A binder for this site faces a mixed chemical problem. The surface carries tryptophan and tyrosine rings, small alanines and glycines, and charges of both signs. Covering nonpolar surface releases water, but any polar group buried along the way needs a new partner.

The target is a cyclophilin TM1367-like domain-containing protein from Terriglobia, possibly a single domain of it, and the binder is a nanobody. All structures and binding effects described here are computed, and none is measured.

Target sequence: MTMYKVIIRVGDIVLDCEWNDSPTANLIHAALPIDARGNYWGGEIYFEIPVQAPQEERARAVVEPGTVAYWPAGHCLCVFWGPTPASEGDECRAASAVNIVGRVINADVLPGLTAREIRVEAGT

Starting nanobody: QVQLQESGGGLVQPGGSLRLSCAASGSTSSITINGWYRQAPGKQRELVAAIFRSGATYYADSVKGRFTISRDNAKNTVYLQMNSLKPEDTAVYYCTANLEDEIPPYWGQGTQVTVSS

In silico complex, binder last:
Amino acid sequence: MTMYKVIIRVGDIVLDCEWNDSPTANLIHAALPIDARGNYWGGEIYFEIPVQAPQEERARAVVEPGTVAYWPAGHCLCVFWGPTPASEGDECRAASAVNIVGRVINADVLPGLTAREIRVEAGT
Amino acid sequence: QVQLQESGGGLVQPGGSLRLSCAASGSTSSITINGWYRQAPGKQRELVAAIFRSGATYYADSVKGRFTISRDNAKNTVYLQMNSLKPEDTAVYYCTANLEDEIPPYWGQGTQVTVSS
């Protein structure tokens, strides 16, 4: 299994990510770098990206904290760390099924995010 | 700034239908999410349905297949079509709007829906 290093910059905060080798993850990696403007939805930040990928067979709505995922319904990359308005209890729940792309290694910084300027780029 | 005005609430028998409307004015081009919440007596508010700027939708499990959210961008109005209503749907329904530069959403005043024999 191949893991890609990807950096997501949210203002001055740097998210160190490892992305899987899924078809969706590969499509997004091929489109890097991406600039976007983030939207907050409870314990989630999401933003549109210039990638259209279909829902994968293993897509799911409930994810672990620190998950990086692609939301086919909105053509968005998403990062989760806590409950959203769709959640029941403490779960991280997307509005609908998402394709799992990777995870944030330094996930403890996620609750402190406040900026909206996003840059996604390949790591070294 | 956005102002939200709900209409369409009322009393209906079980199995009936209502259509709620939420007219928005002000900085409506900045709205990223329109939502409908409800709050029954003694319960916490819950998100019932949402429609995102992209057109993607969300529904709570308790209303899937019975409720439909839609948006008329020309009229800056969001609708909640509520079919097959049950007594459990009795609540005050609030429409909301999230704006791209503001974290707390704007809320309407609420409209009462009562499902009773």

Numbering is sequential along each chain and follows no antibody scheme. Every change is made in the nanobody, whose binding loops are CDR1, CDR2 and CDR3. Each step is compared with the baseline, the best design up to that point.

## Step 1: Position 54

The change p.Ser54Asn alters a CDR2 serine that only grazes the target's Ala73 and Gly74. It is predicted to be beneficial, and Asn54 enters the baseline. The longer side chain hydrogen-bonds to the backbone of the target's Gly74, so the gain probably comes from turning a marginal contact into a directed one.

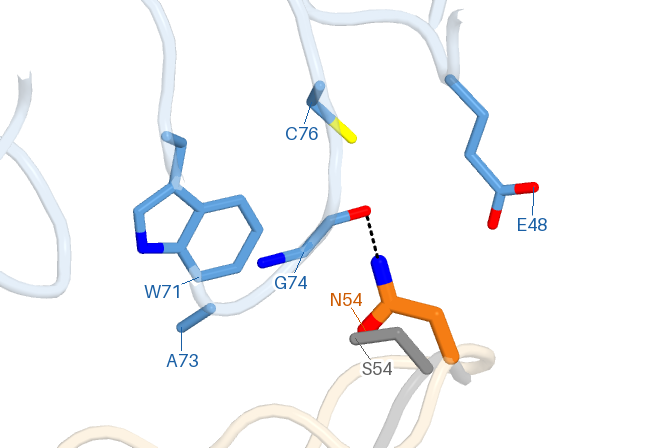
The p.Ser54Asn change near target Glu48, Ala73 and Gly74, with the old side chain gray, the new one orange and target residues blue. Only one of the repeated predictions is pictured each time, with dashes for its possible hydrogen bonds; the discussion ignores those that don't recur across predictions.

## Step 2: Positions 52, 58 and 101

Here p.Phe52Trp and p.Tyr58Ser in CDR2 join p.Asp101Ser in CDR3. Phe52 nestles among the target's Trp41, Tyr46, Trp71 and Ala95. Tyr58 covers target Ala86 and Ala95, while Asp101 forms salt bridges with target Arg37 and Arg116.

The set is predicted to be neutral, so the baseline stands. Trp52 keeps the same neighbors and hydrogen-bonds to target Tyr46, Ser58 bonds to the target's Ala95 backbone, and framework Leu47 reaches target Ala86. Ser101 forms no salt bridges. Gains and losses may cancel.

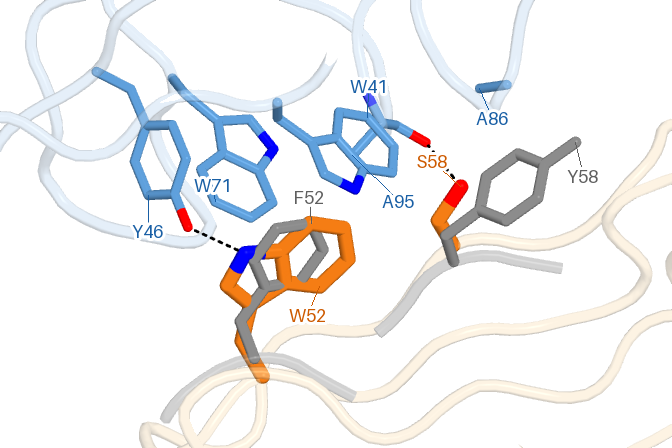
The p.Phe52Trp and p.Tyr58Ser changes with target Trp41, Tyr46, Trp71, Ala86 and Ala95.

## Step 3: Positions 52, 56 and 58

This step combines p.Phe52Tyr, p.Ala56Trp and p.Tyr58Phe, all in CDR2. Phe52 occupies the target's aromatic cluster, Ala56 rests against target Trp71 and Ala73, and Tyr58 against target Ala86 and Ala95.

Predicted binding is sharply reduced, and no reliable bound arrangement emerges. Crowding by Trp56 or burial of the Tyr52 hydroxyl could be responsible, but neither is tested alone.

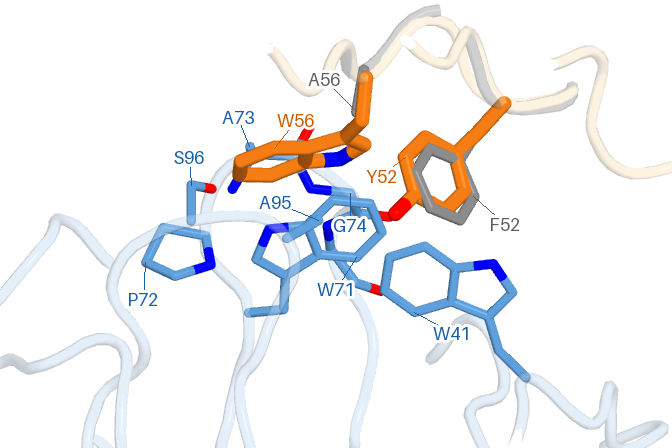
The p.Phe52Tyr and p.Ala56Trp changes, overlaid on the baseline pose, near target Trp41, Trp71 and Ala73.

## Step 4: Positions 54, 58 and 101

The changes are p.Asn54Gln, p.Tyr58Phe and p.Asp101Glu. Beforehand, Asn54 bonds to the target's Gly74 backbone, Tyr58 lies over target Ala86 and Ala95, and Asp101 pairs with target Arg37 and Arg116.

Together they are predicted to boost binding, and all are carried forward. Gln54 reaches target Glu48 with a hydrogen bond while lying against Gly74, and Phe58 covers the same alanines without a hydroxyl. Glu101 retains only the bridge to target Arg37, but the nanobody's Glu102 gains a backbone-mediated hydrogen bond with target Arg116. Ala56 loses touch with target Ala73. Glutamine's reach may help, though the credit cannot be divided.

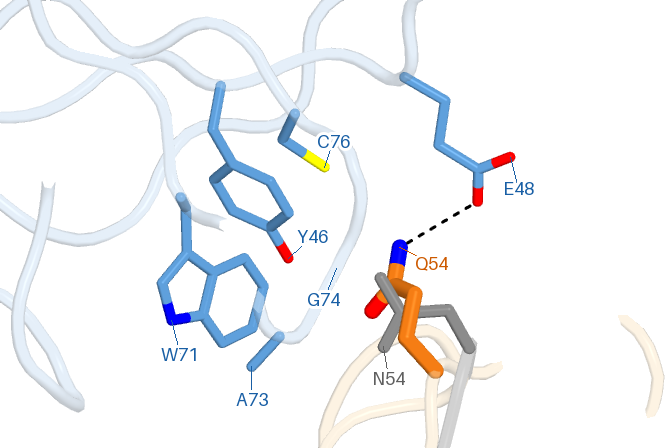
The p.Asn54Gln change with target Glu48, Trp71 and Gly74.

## Step 5: Positions 32, 33 and 99

In CDR1, p.Thr32Asn replaces a residue that brushes target Asn39 and Tyr46, and p.Ile33Tyr one that leans on target Trp41. In CDR3, p.Leu99Gly removes a side chain at the edge of target Arg116.

The combination is predicted to be severely damaging. Yet new hydrogen bonds appear: Asn32 with target Asn39, Tyr33 with target Trp41, and Gly99, by a backbone interaction, with target Arg116. These contacts do not explain the loss. Glycine may loosen the loop, or the new polar groups may cost more to dehydrate than they repay.

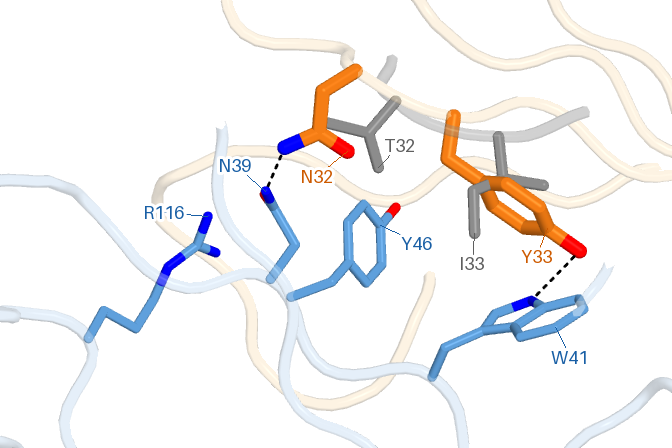
The p.Ile33Tyr and p.Thr32Asn changes beside target Asn39, Trp41 and Tyr46.

## Step 6: Position 99

On its own, p.Leu99Phe enlarges the CDR3 residue that skims the target's Arg116. Predicted binding is essentially unchanged, and the baseline keeps leucine. Phe99 finds no lasting partner, which suggests that this side chain contributes little directly. Elsewhere, Ala56 regains target Ala73 and Glu102 loses its bond with target Arg116.

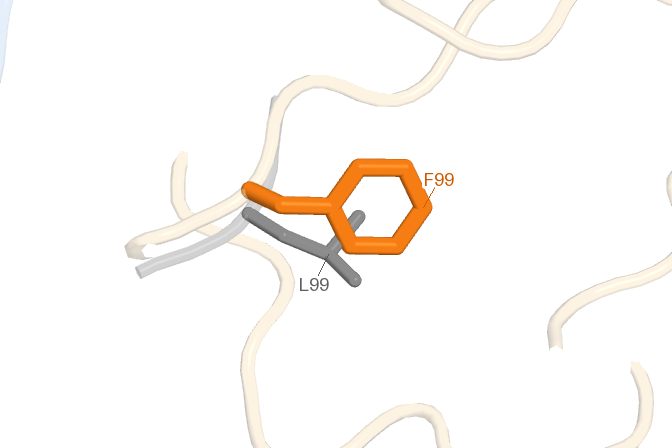
The p.Leu99Phe change, with no target residue close enough to draw.

## Step 7: Position 52

The change p.Phe52Met puts a flexible chain in place of the ring that meets target Trp41, Tyr46, Trp71 and Ala95. It is predicted to diminish binding greatly. Met52 still touches the target's tryptophans but loses Tyr46 and Ala95. Hydrophobicity alone appears insufficient, probably because a broad, rigid ring fills this space more completely.

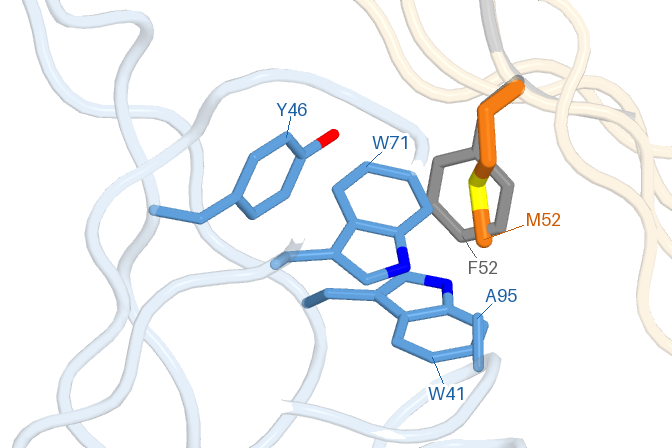
The p.Phe52Met change among target Trp41, Tyr46, Trp71 and Ala95.

## Step 8: Positions 33 and 102

This step pairs p.Ile33Val in CDR1 with p.Glu102Met in CDR3. Ile33 contacts target Trp41, and Glu102 has its backbone-mediated bond with target Arg116.

The pair is predicted to be advantageous, and both join the baseline. Met102 settles against target Tyr40, while Val33 only lightly meets target Trp41 and Tyr46. Glu100 now lies along target Arg116 and Ala56 regains target Ala73, although Glu101 loses its bridge to target Arg37. New nonpolar contact plausibly outweighs an exposed ion pair, but the smaller valine may also contribute.

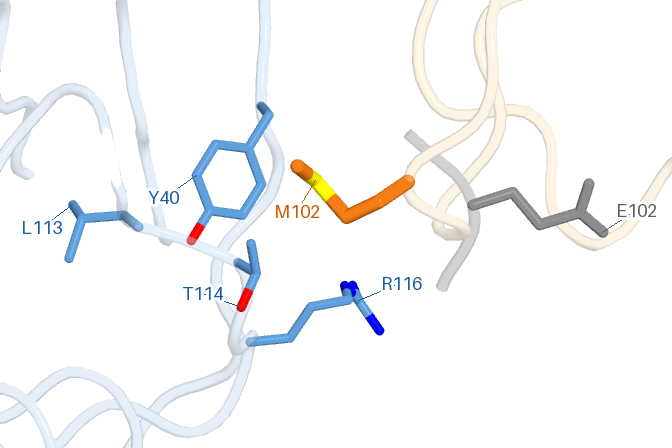
The p.Glu102Met change with target Tyr40, Leu113, Thr114 and Arg116.

## Step 9: Positions 52, 58 and 100

Next come p.Phe52Asp, p.Phe58Ile and p.Glu100Asn. Phe52 sits in the target's aromatic cluster and Phe58 over target Ala86 and Ala95. Glu100, in CDR3, flanks target Arg116 and shares a backbone-mediated bond with it.

These changes are predicted to be strongly deleterious, and the nanobody cannot be placed with confidence. Burying an aspartate among aromatic rings is a likely cause, though the other changes may add to it.

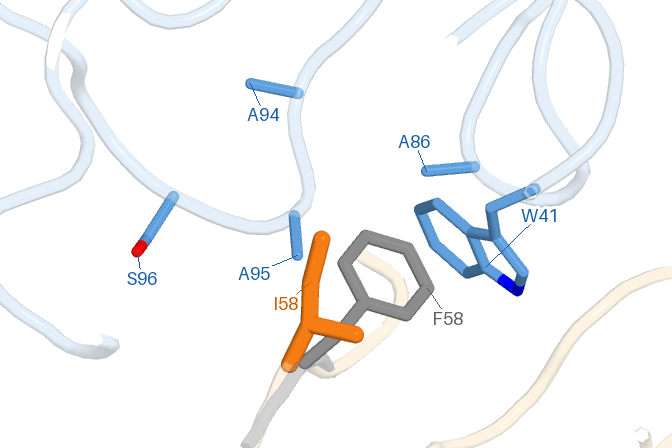
The p.Phe58Ile change, overlaid on the baseline pose, near target Trp41, Ala86 and Ala95.

## Step 10: Positions 57 and 98

Both p.Thr57Val in CDR2 and p.Asn98Leu in CDR3 make a peripheral residue nonpolar. Thr57 grazes target Ala95, and Asn98 grazes target Trp41.

Predicted binding is reduced. Val57 stays at the margin, Leu98 only brushes target Tyr40 and Trp41, and Glu100 loses its hydrogen bond with target Arg116. The original polar residues may help hold the loops in shape.

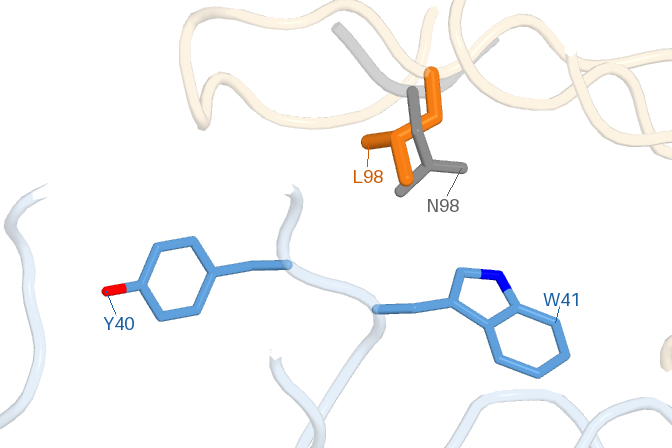
The p.Asn98Leu change beside target Tyr40 and Trp41.

## Step 11: Positions 32 and 54

Here p.Thr32Val accompanies p.Gln54Phe. Thr32 lightly touches target Asn39 and Tyr46, while Gln54 bonds to target Glu48 and lies against it and Gly74.

The pair is predicted to diminish binding. Val32 keeps the same faint contacts, and Phe54 covers target Glu48 and Gly74 without the hydrogen bond. Shielding a carboxylate while removing its partner is probably costly, although the valine's share is unknown.

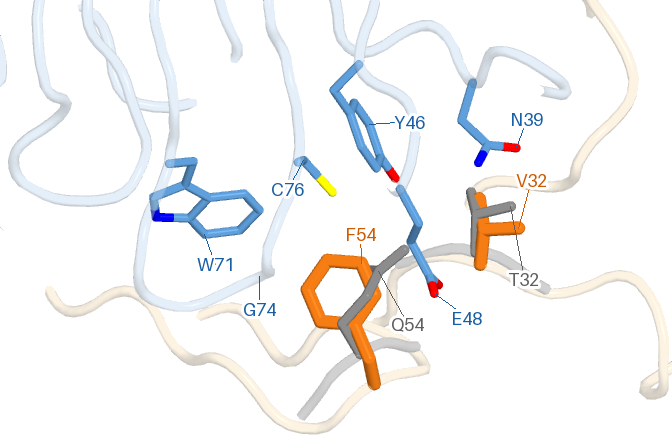
The p.Gln54Phe and p.Thr32Val changes with target Asn39, Tyr46, Glu48 and Gly74.

## Step 12: Position 52

With p.Phe52His, a different ring faces the phenylalanine's partners, target Trp41, Tyr46, Trp71 and Ala95. The change is predicted to be highly damaging and yields no dependable pose. Histidine is smaller and more polar, so the site seems to need size and nonpolar surface as well as aromaticity.

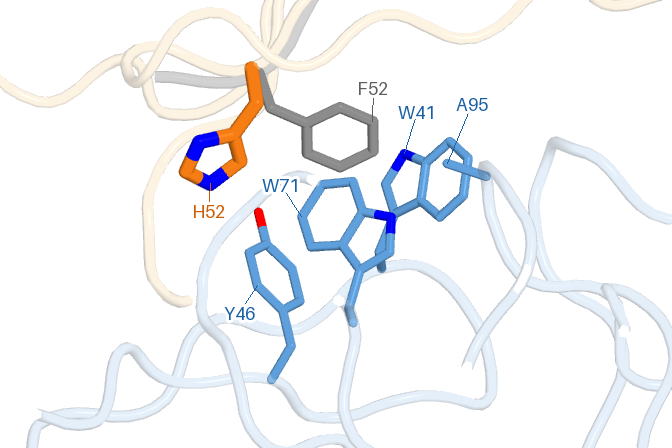
The p.Phe52His change, overlaid on the baseline pose, among target Trp41, Tyr46, Trp71 and Ala95.

## Step 13: Positions 58 and 98

The changes p.Phe58Met and p.Asn98Val replace the ring over target Ala86 and Ala95 and the amide near target Trp41.

Predicted binding is greatly reduced. The nanobody shifts, neither new residue holds a steady contact, and Gln54 parts from target Glu48 and Gly74. Even relieving the like-charge approach of framework Asp61 to target Glu88 does not compensate. Either original residue may help set the binding orientation.

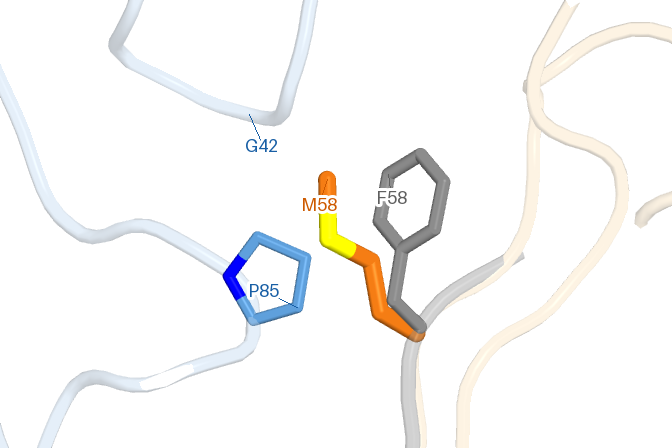
The p.Phe58Met change, with the old binder overlaid on the new pose, near target Gly42 and Pro85.

## Step 14: Positions 56, 58 and 100

This step brings p.Ala56Val, p.Phe58Leu and p.Glu100Arg. Ala56 touches target Trp71 and Ala73, Phe58 target Ala86 and Ala95, and Glu100 target Arg116.

The set is predicted to be markedly deleterious. Val56 keeps its neighbors, Leu58 trades target Ala86 for Trp41, and framework Leu47 loses its own contact with that tryptophan. Arg100 bonds to target Asn39 but leaves Arg116 and approaches Arg37. Charge repulsion and disturbed packing are both plausible causes.

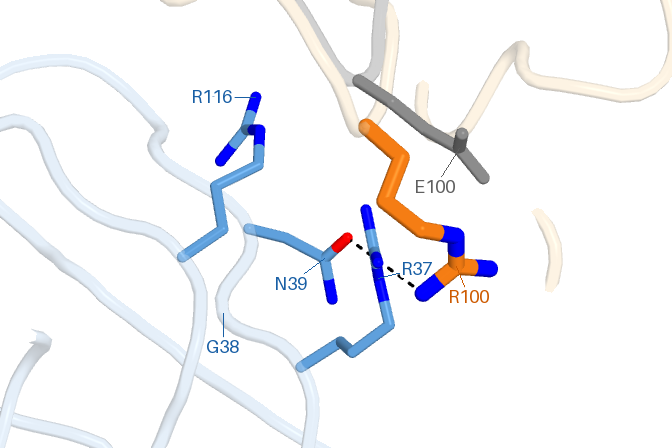
The p.Glu100Arg change with target Arg37, Asn39 and Arg116.

## Step 15: Positions 33, 52 and 56

Now p.Val33Ile, p.Phe52Arg and p.Ala56Leu are combined. Val33 skims target Trp41 and Tyr46, Phe52 fills the target's aromatic cluster, and Ala56 meets target Trp71 and Ala73.

They are predicted to diminish binding drastically, leaving no trustworthy complex. Isoleucine occupied position 33 in earlier baselines, so suspicion falls on the charge at 52 or the added bulk at 56.

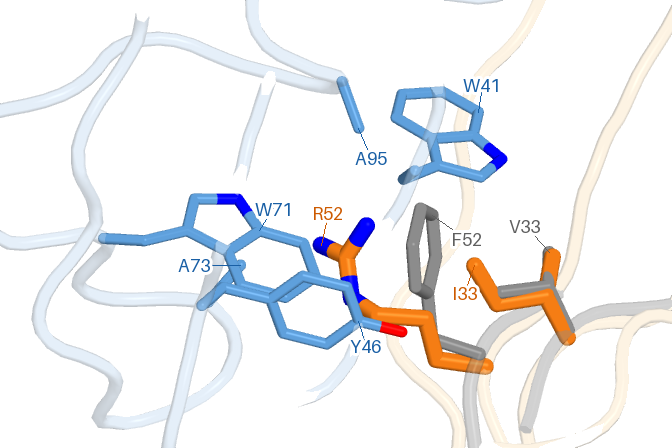
The p.Phe52Arg and p.Val33Ile changes, overlaid on the baseline pose, near target Trp41, Tyr46 and Trp71.

## Step 16: Positions 54 and 102

The changes p.Gln54Ser and p.Met102Glu restore starting residues. Gln54 engages target Glu48 and Gly74, and Met102 rests on target Tyr40.

The reversal is predicted to be deleterious. Ser54 is too short to bond with target Glu48, Glu102 has no stable partner, and Glu100 no longer lies along target Arg116. This supports the earlier choices jointly without separating them.

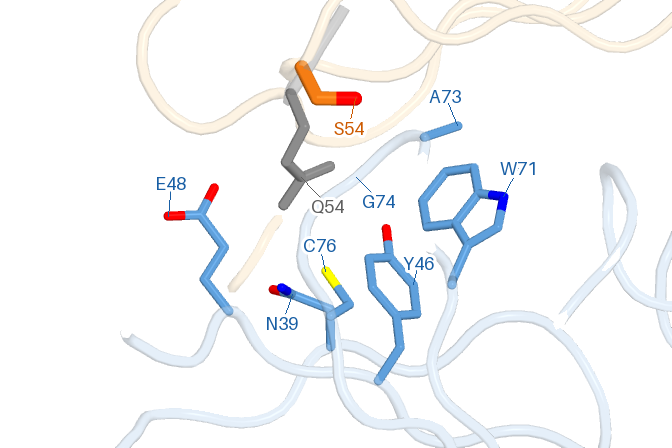
The p.Gln54Ser change with target Glu48, Trp71, Ala73 and Gly74.

## The resulting design

The best design is the baseline from step 8, carrying p.Ile33Val, p.Ser54Gln, p.Tyr58Phe, p.Asp101Glu and p.Glu102Met. Its predicted binding is greatly improved over the start, and its interface is modelled with confidence.

Final nanobody: QVQLQESGGGLVQPGGSLRLSCAASGSTSSITVNGWYRQAPGKQRELVAAIFRQGATFYADSVKGRFTISRDNAKNTVYLQMNSLKPEDTAVYYCTANLEEMIPPYWGQGTQVTVSS

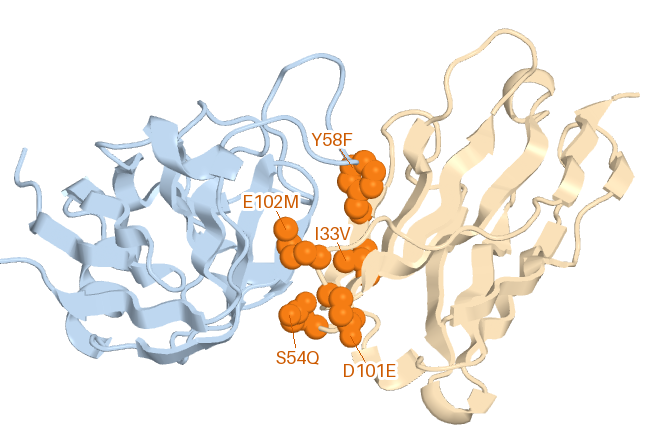
The final complex, with the target pale blue, the nanobody pale orange and side chains that differ from the start as orange spheres.

## What this target wants

The predictions favor an interface centered on CDR2, with a large, nonpolar aromatic ring at 52 against the target's Trp41, Tyr46, Trp71 and Ala95. Phenylalanine serves well, and tryptophan is tolerated in one combination. Position 54 suits an amide that reaches target Gly74 or Glu48. Small Ala56 and flat Phe58 complete the patch, with framework Leu47 against target Trp41 and Pro85. In CDR3, the favored arrangement places Met102 on target Tyr40 and Glu100 beside target Arg116, even at the expense of the salt bridges from position 101.

The clearest things to avoid are methionine and histidine at 52. On evidence from combined changes only, the predictions also disfavor tyrosine or a charge at 52, larger residues at 56, aliphatic residues at 58, nonpolar replacements for Asn98 and a positive charge at 100 near the target's arginines.